# A helical minibinder against a Desulfosarcina response regulatory domain

The binder covered a surface of helices, strands and loops on a response regulatory domain-containing protein from *Desulfosarcina*. All structures and changes in binding described here were predicted by computation, and none was observed experimentally.

Target sequence: MTKPYHLLIADKNPHIRNFLKREFTASGYIVHLAETGKELLNITYGPTPLDLLIIDPDFPDADESYLTKKLQNRMPQLPVVLHTLNTELDTGFPPLRVAQLIEKDGSSVENLKQAVAKMLAALVP

Starting binder, 72 residues: MSEEEFDRELAEFMLEEFYRYAKRLYEDKGIPIGSPRFLKLLKKYLKQFFAFWENIRKEFKEELRRRRRRRR

On the target, His15, Ile16 and Phe19 formed a helical patch, bordered by charged residues and the loop carrying Leu85 and Leu89. Two binder helices lay across this surface. Each mutant was made from, and compared with, the best design so far. Residues below belong to the binder unless assigned to the target.

## The aromatic contacts and their charged border

F6L+F13Y+E17D+F52H scored below the starting design. In helix 1, Phe6 had rested on target His15, Phe13 on target Lys12 and Asn13, and Glu17 had paired with that lysine. In helix 2, Phe52 had nestled among target Ile16, His83, Lys104 and Asp105. The mutant could not be placed reliably, and no single mutation could be blamed.

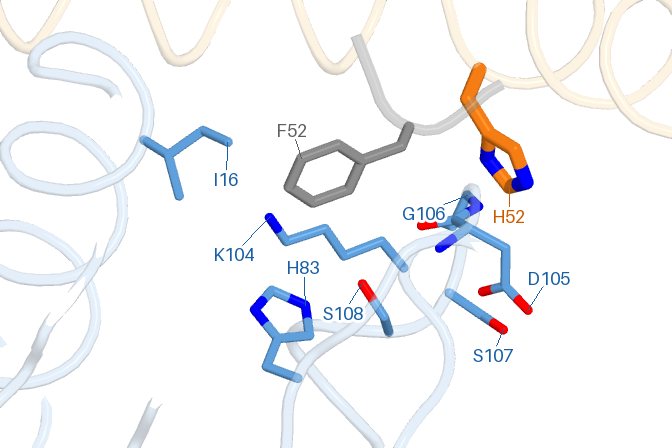
F52H, overlaid on the earlier pose near target Ile16, His83 and Lys104, with the old side chain gray, the new orange and target residues blue. Only one of the repeated predictions is pictured each time, with dashes for its possible hydrogen bonds; the discussion ignores those that don't recur across predictions.

Predicted binding was also weaker for F6L+A51L, whose position on the target was uncertain. Leucine removed the ring lying against target His15, while the second mutation added bulk where Ala51 had grazed target Asp105 and Gly106. Either could have disturbed the fit.

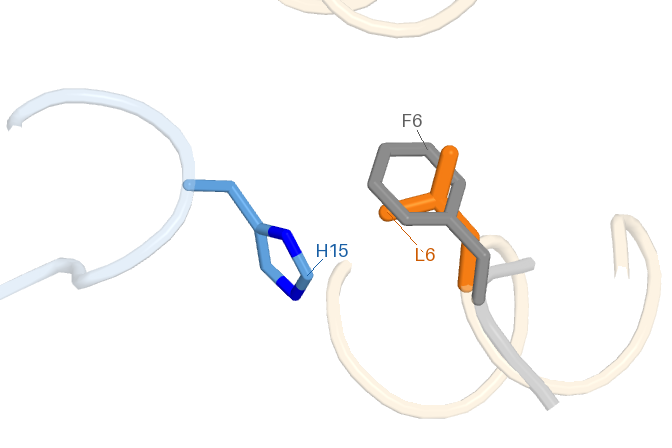
F6L beside target His15.

K44R left the score essentially unchanged and was not kept. In helix 2, a salt bridge to target Glu88 gave way to one with target Glu103, apparently an even exchange.

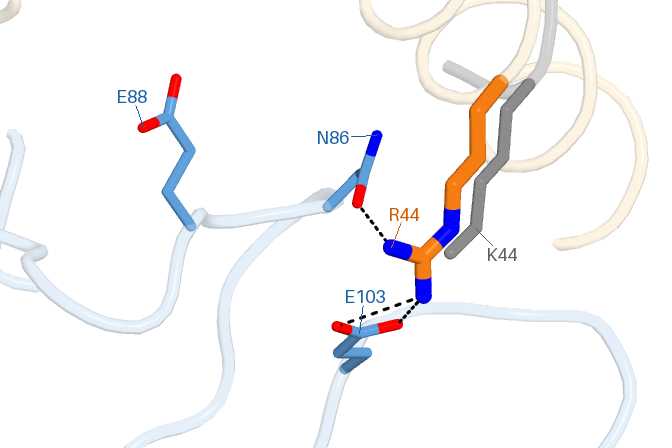
K44R near target Asn86, Glu88 and Glu103.

R20Y underperformed in silico. Arg20, in helix 1, had formed a salt bridge with target Asp58 despite the like charge of target Lys12 nearby. Tyrosine yielded no dependable pose, suggesting that the attraction had outweighed the repulsion.

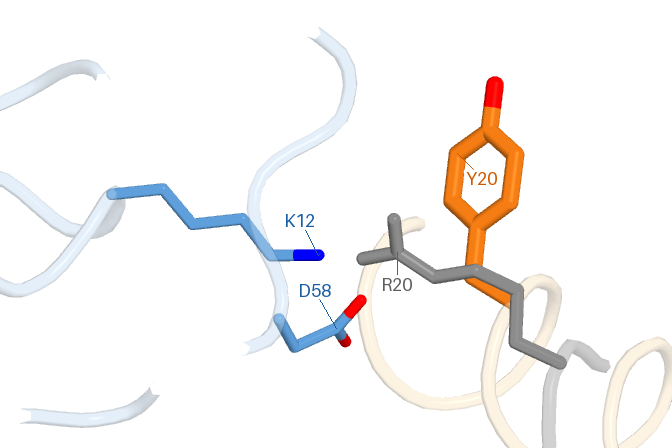
R20Y between target Lys12 and Asp58.

L41K+Q48H+A51E+F52A was predicted to destabilize the complex, and its binding mode was unresolved. These helix 2 mutations altered Leu41 against target Glu88 and Gln48, hydrogen-bonded to target Glu103. They also introduced an acid near target Asp105 and removed the Phe52 ring, both plausible liabilities.

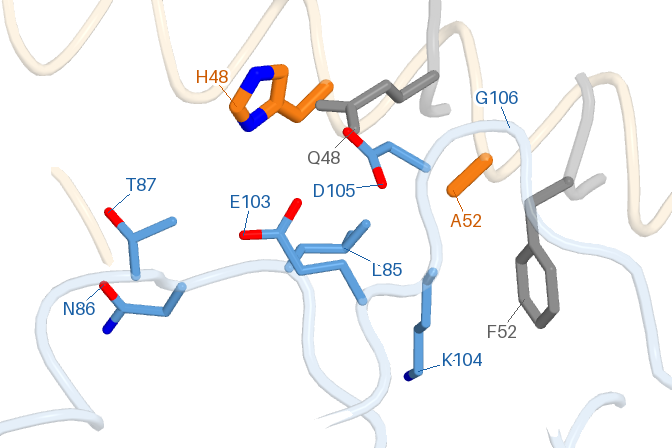
F52A and Q48H near target Glu103, Lys104 and Asp105.

## Around target Arg22 and Asp58

With E59D, the modelled interface improved greatly, and this mutant became the best design so far. Like glutamate, Asp59 in helix 2 touched target Phe19 and paired with target Arg22, close to target Glu23. It no longer packed against the arginine, which Glu63 now did, while Ile56 gained contact with target Ile16. The shorter acid may have let the helix settle more closely.

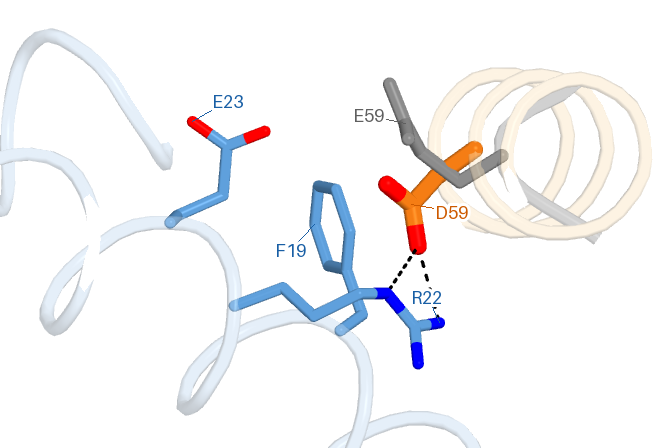
E59D among target Phe19, Arg22 and Glu23.

R20N+F49I scored below the E59D design. Asn20 made no lasting contact, and both it and Arg24 were left without salt bridges to target Asp58. Ile49 only brushed target Leu85, on which phenylalanine had packed. Glu17 gained contact with that leucine, evidently too little to compensate.

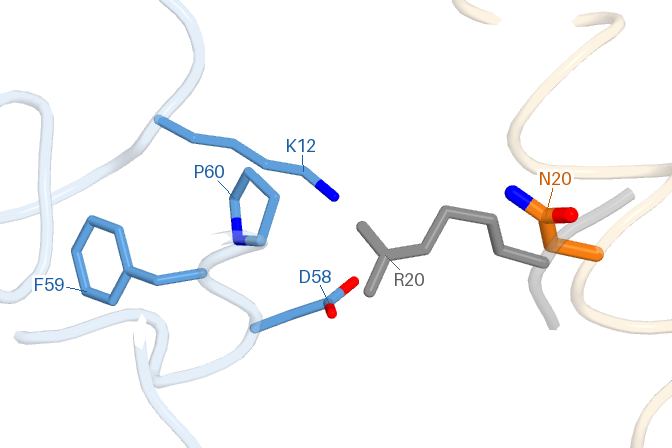
R20N near target Lys12 and Asp58.

E9D+R24K+L41G+I56V made little predicted difference and was set aside. Asp9 retained the hydrogen bond to target His15, and Lys24 still met target Asp58 and Leu89, though not target Glu64. Gly41 lost touch with target Glu88. Val56 drew back from target Ile16, which Phe13 now reached. Shorter side chains were thus tolerated here, at least in combination.

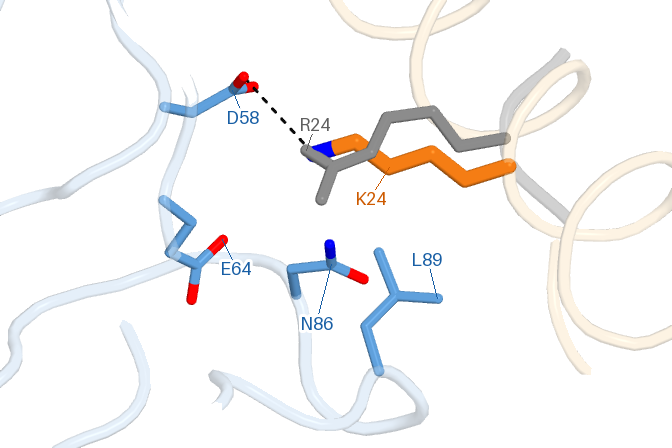
R24K near target Asp58, Glu64 and Leu89.

D59I made predicted binding far weaker, leaving no trustworthy pose. Isoleucine might have suited target Phe19, but it could not pair with target Arg22. Together with E59D, this suggested that the position needed negative charge, preferably on a short side chain.

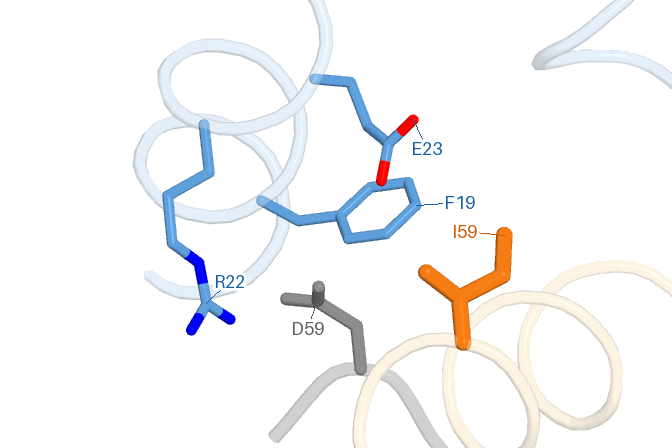
D59I beside target Phe19, Arg22 and Glu23.

## The flanks of the target's helical patch

The modelled interface deteriorated with E9D+A51K. Asp9, in helix 1, kept its hydrogen bond to target His15 but lost the packing. Lys51, like alanine, only skimmed target Asp105 and Gly106 and formed no salt bridge. E9D had been tolerated earlier, casting some suspicion on the lysine.

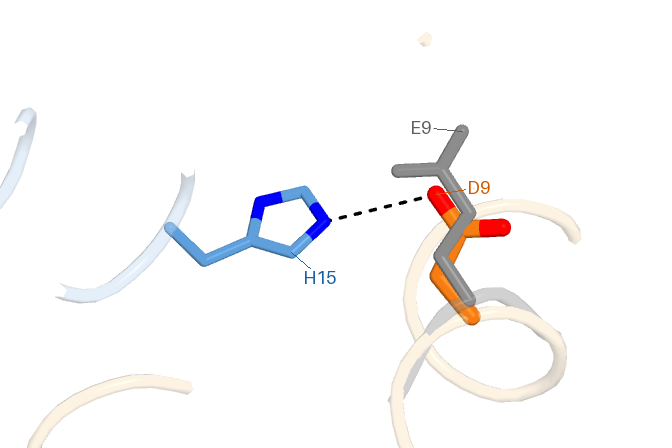
E9D beside target His15.

K44R, now in the E59D background, again scored about level and was not retained. Both side chains paired with target Glu103, and the loss of Glu9 packing on target His15 had little apparent cost.

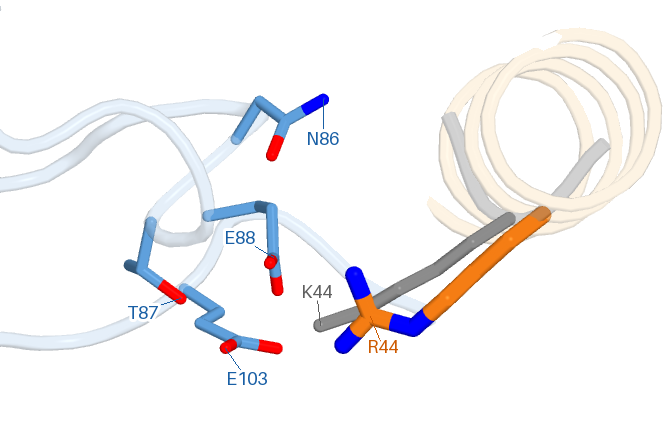
K44R near target Glu88 and Glu103.

F13A+R24Y was predicted to destabilize the complex severely, and no clear arrangement emerged. Alanine removed the ring covering target Lys12 and Asn13. Tyrosine removed the charge with which Arg24 had engaged target Asp58 and Glu64. The two losses in helix 1 could not be separated.

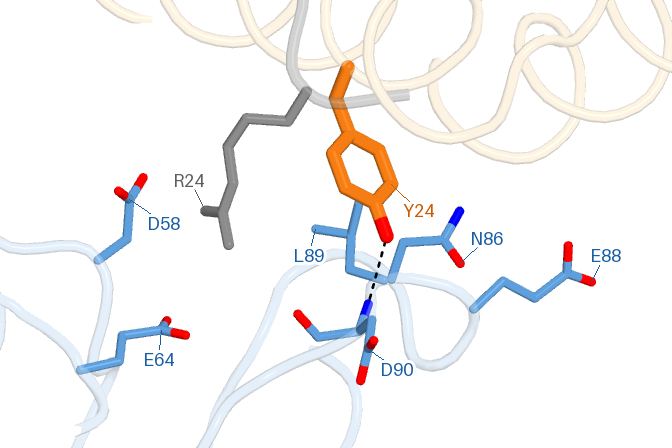
R24Y near target Asp58, Glu64 and Leu89.

R20K+I56V outperformed the best design so far by a wide margin in silico and replaced it. Lys20 preserved the salt bridge to target Asp58, still near target Lys12. Val56 stayed on target His15 and Phe19 but left target Ile16, and Glu9 lost its packing on the histidine. These contacts did not explain the gain, and neither mutation was tested alone.

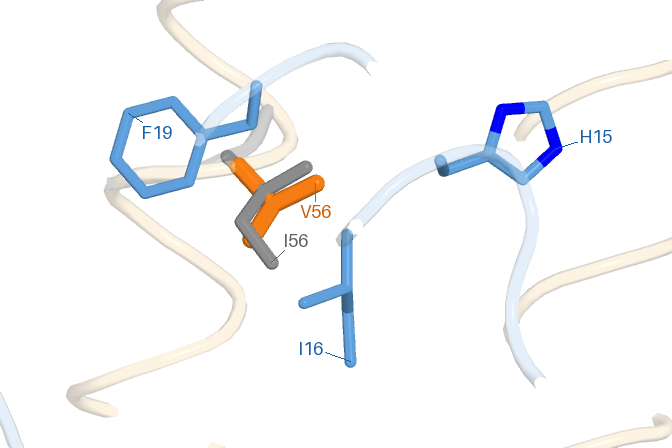
I56V facing target His15, Ile16 and Phe19.

## The groove and strand edge at target His83 and Glu103

E9M+Y21V+L25E+F52S scored far below the new best design, without a credible pose. Tyr21 and Leu25 had by then made little or no target contact. Methionine gave up the hydrogen bond from Glu9 to target His15. Serine probably left a hollow where Phe52 had filled the groove between target Ile16, Phe19, His83, Lys104 and Asp105.

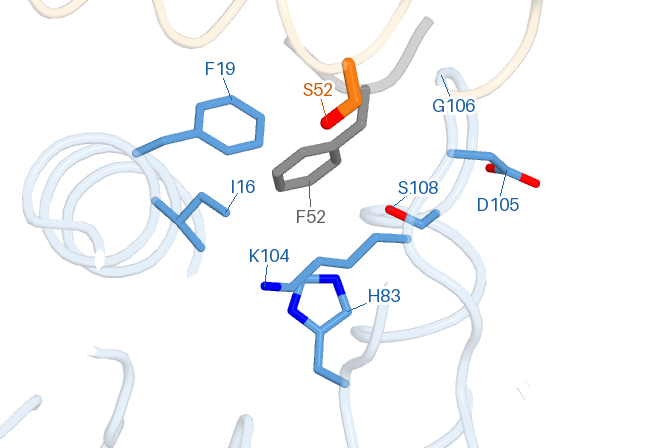
F52S near target Ile16, Phe19, His83 and Lys104.

For K44L+F49L+F52L+V56A, predicted binding was much weaker, and the docking was again uncertain. Lys44 had been only marginally engaged, but the other mutations reduced the side chains on target Leu85, in the groove, and against target His15 and Phe19. Nonpolar character alone seemed insufficient without the original size and shape.

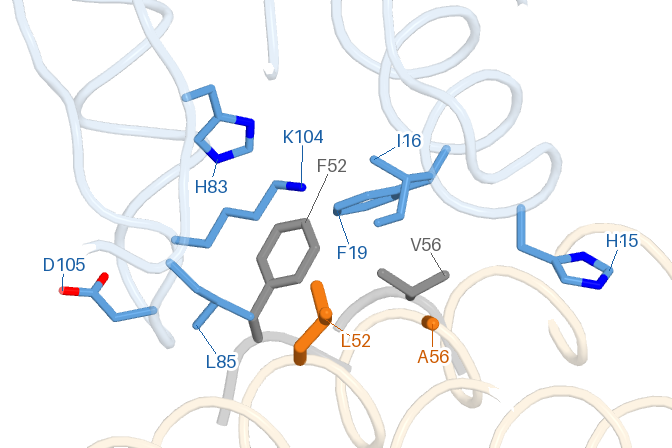
F52L and V56A, overlaid on the earlier pose near target His15, Ile16, Phe19 and His83.

L10V+Y26E+K44R+Q48N was predicted to stabilize the complex and was carried forward. Positions 10 and 26 made no sustained target contact before or after. Arg44 restored a salt bridge to target Glu103, while Asn48 kept the hydrogen bond to it and added packing on target Asp105. Elsewhere, Tyr21 settled on target Asn86, and Asp59 was no longer close to target Glu23. Since K44R alone had been neutral, the gain probably involved the other mutations.

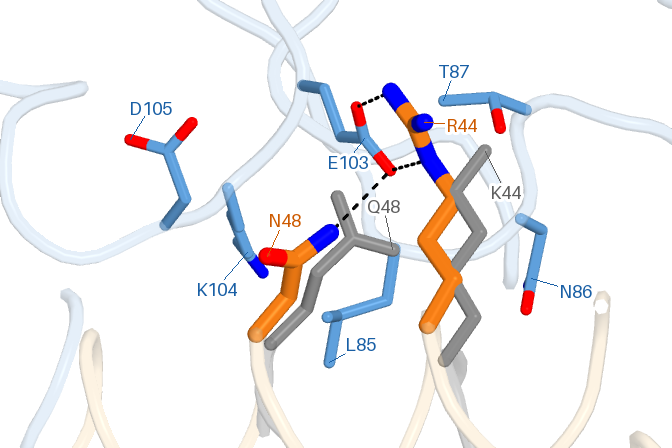
Q48N and K44R near target Glu103, Lys104 and Asp105.

## Contacts at target Lys12, Leu89 and Phe19

E17D+K29E underperformed in silico. In helix 1, Asp17 still paired with target Lys12 near target Asp58, and Glu29 still lay on target Leu89. However, Arg24 lost its salt bridge to target Asp58, a possible indirect cause of the decline.

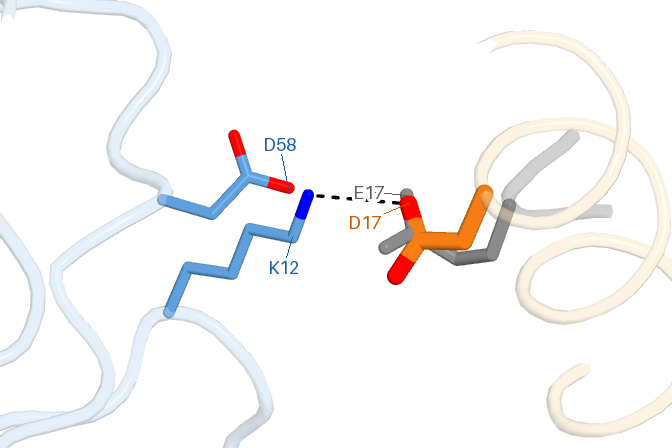
E17D between target Lys12 and Asp58.

V56M+E63W scored about the same as the best design so far and was not adopted. Met56 traded target His15 for target Ile16 while staying on target Phe19, and Trp63 replaced glutamate against target Arg22. Val10 reached target His15, but Trp53 lost its packing on target Asn13, His15 and Ile16, and Asp59 again neared target Glu23. Gains and losses appeared to cancel.

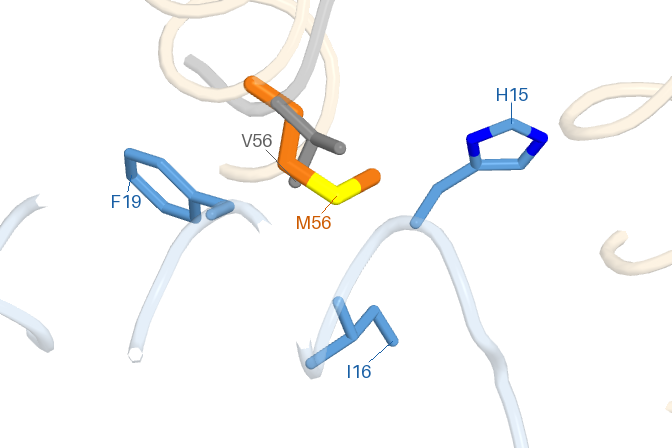
V56M facing target His15, Ile16 and Phe19.

## What the target wants from a binder

The best design overall carried L10V+R20K+Y26E+K44R+Q48N+I56V+E59D. It scored far above the starting design and had a confidently modelled interface.

Final binder: MSEEEFDREVAEFMLEEFYKYAKRLEEDKGIPIGSPRFLKLLKRYLKNFFAFWENVRKDFKEELRRRRRRRR

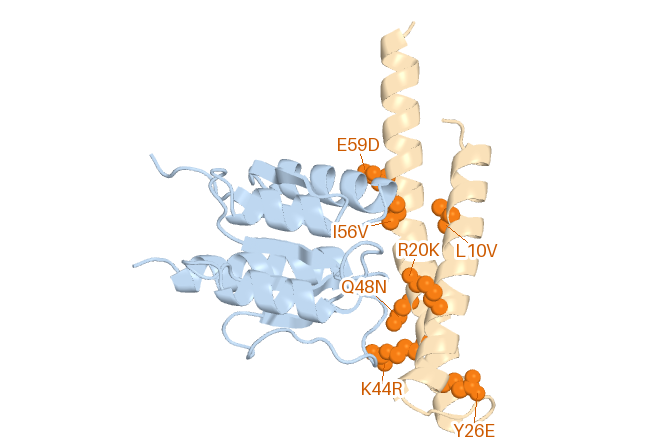
The final complex, with the target pale blue, the binder pale orange and side chains differing from the start as orange spheres.

The predictions favored a nonpolar centre bordered by matched charges. The clearest preference was for aspartate at position 59, opposite target Arg22, where glutamate scored much lower and isoleucine was heavily penalized. Target Asp58 was best met by positive residues at positions 20 and 24, with lysine at 20 in the best design. Target Glu103 accommodated arginine at 44 and asparagine at 48, while Glu17 paired with target Lys12 and Glu9 with target His15.

In the centre, the predictions favored keeping Phe52 in the groove, Phe49 on target Leu85, and Phe6 and Phe13 along target Lys12 to His15. Every mutant that replaced one of these rings scored lower, although each also carried other mutations. Position 56 accepted valine, isoleucine or methionine against target Phe19. The changes to avoid, on these predictions, were removing the charges facing target Arg22 and Asp58, shrinking the aromatic residues and, more tentatively, enlarging Ala51.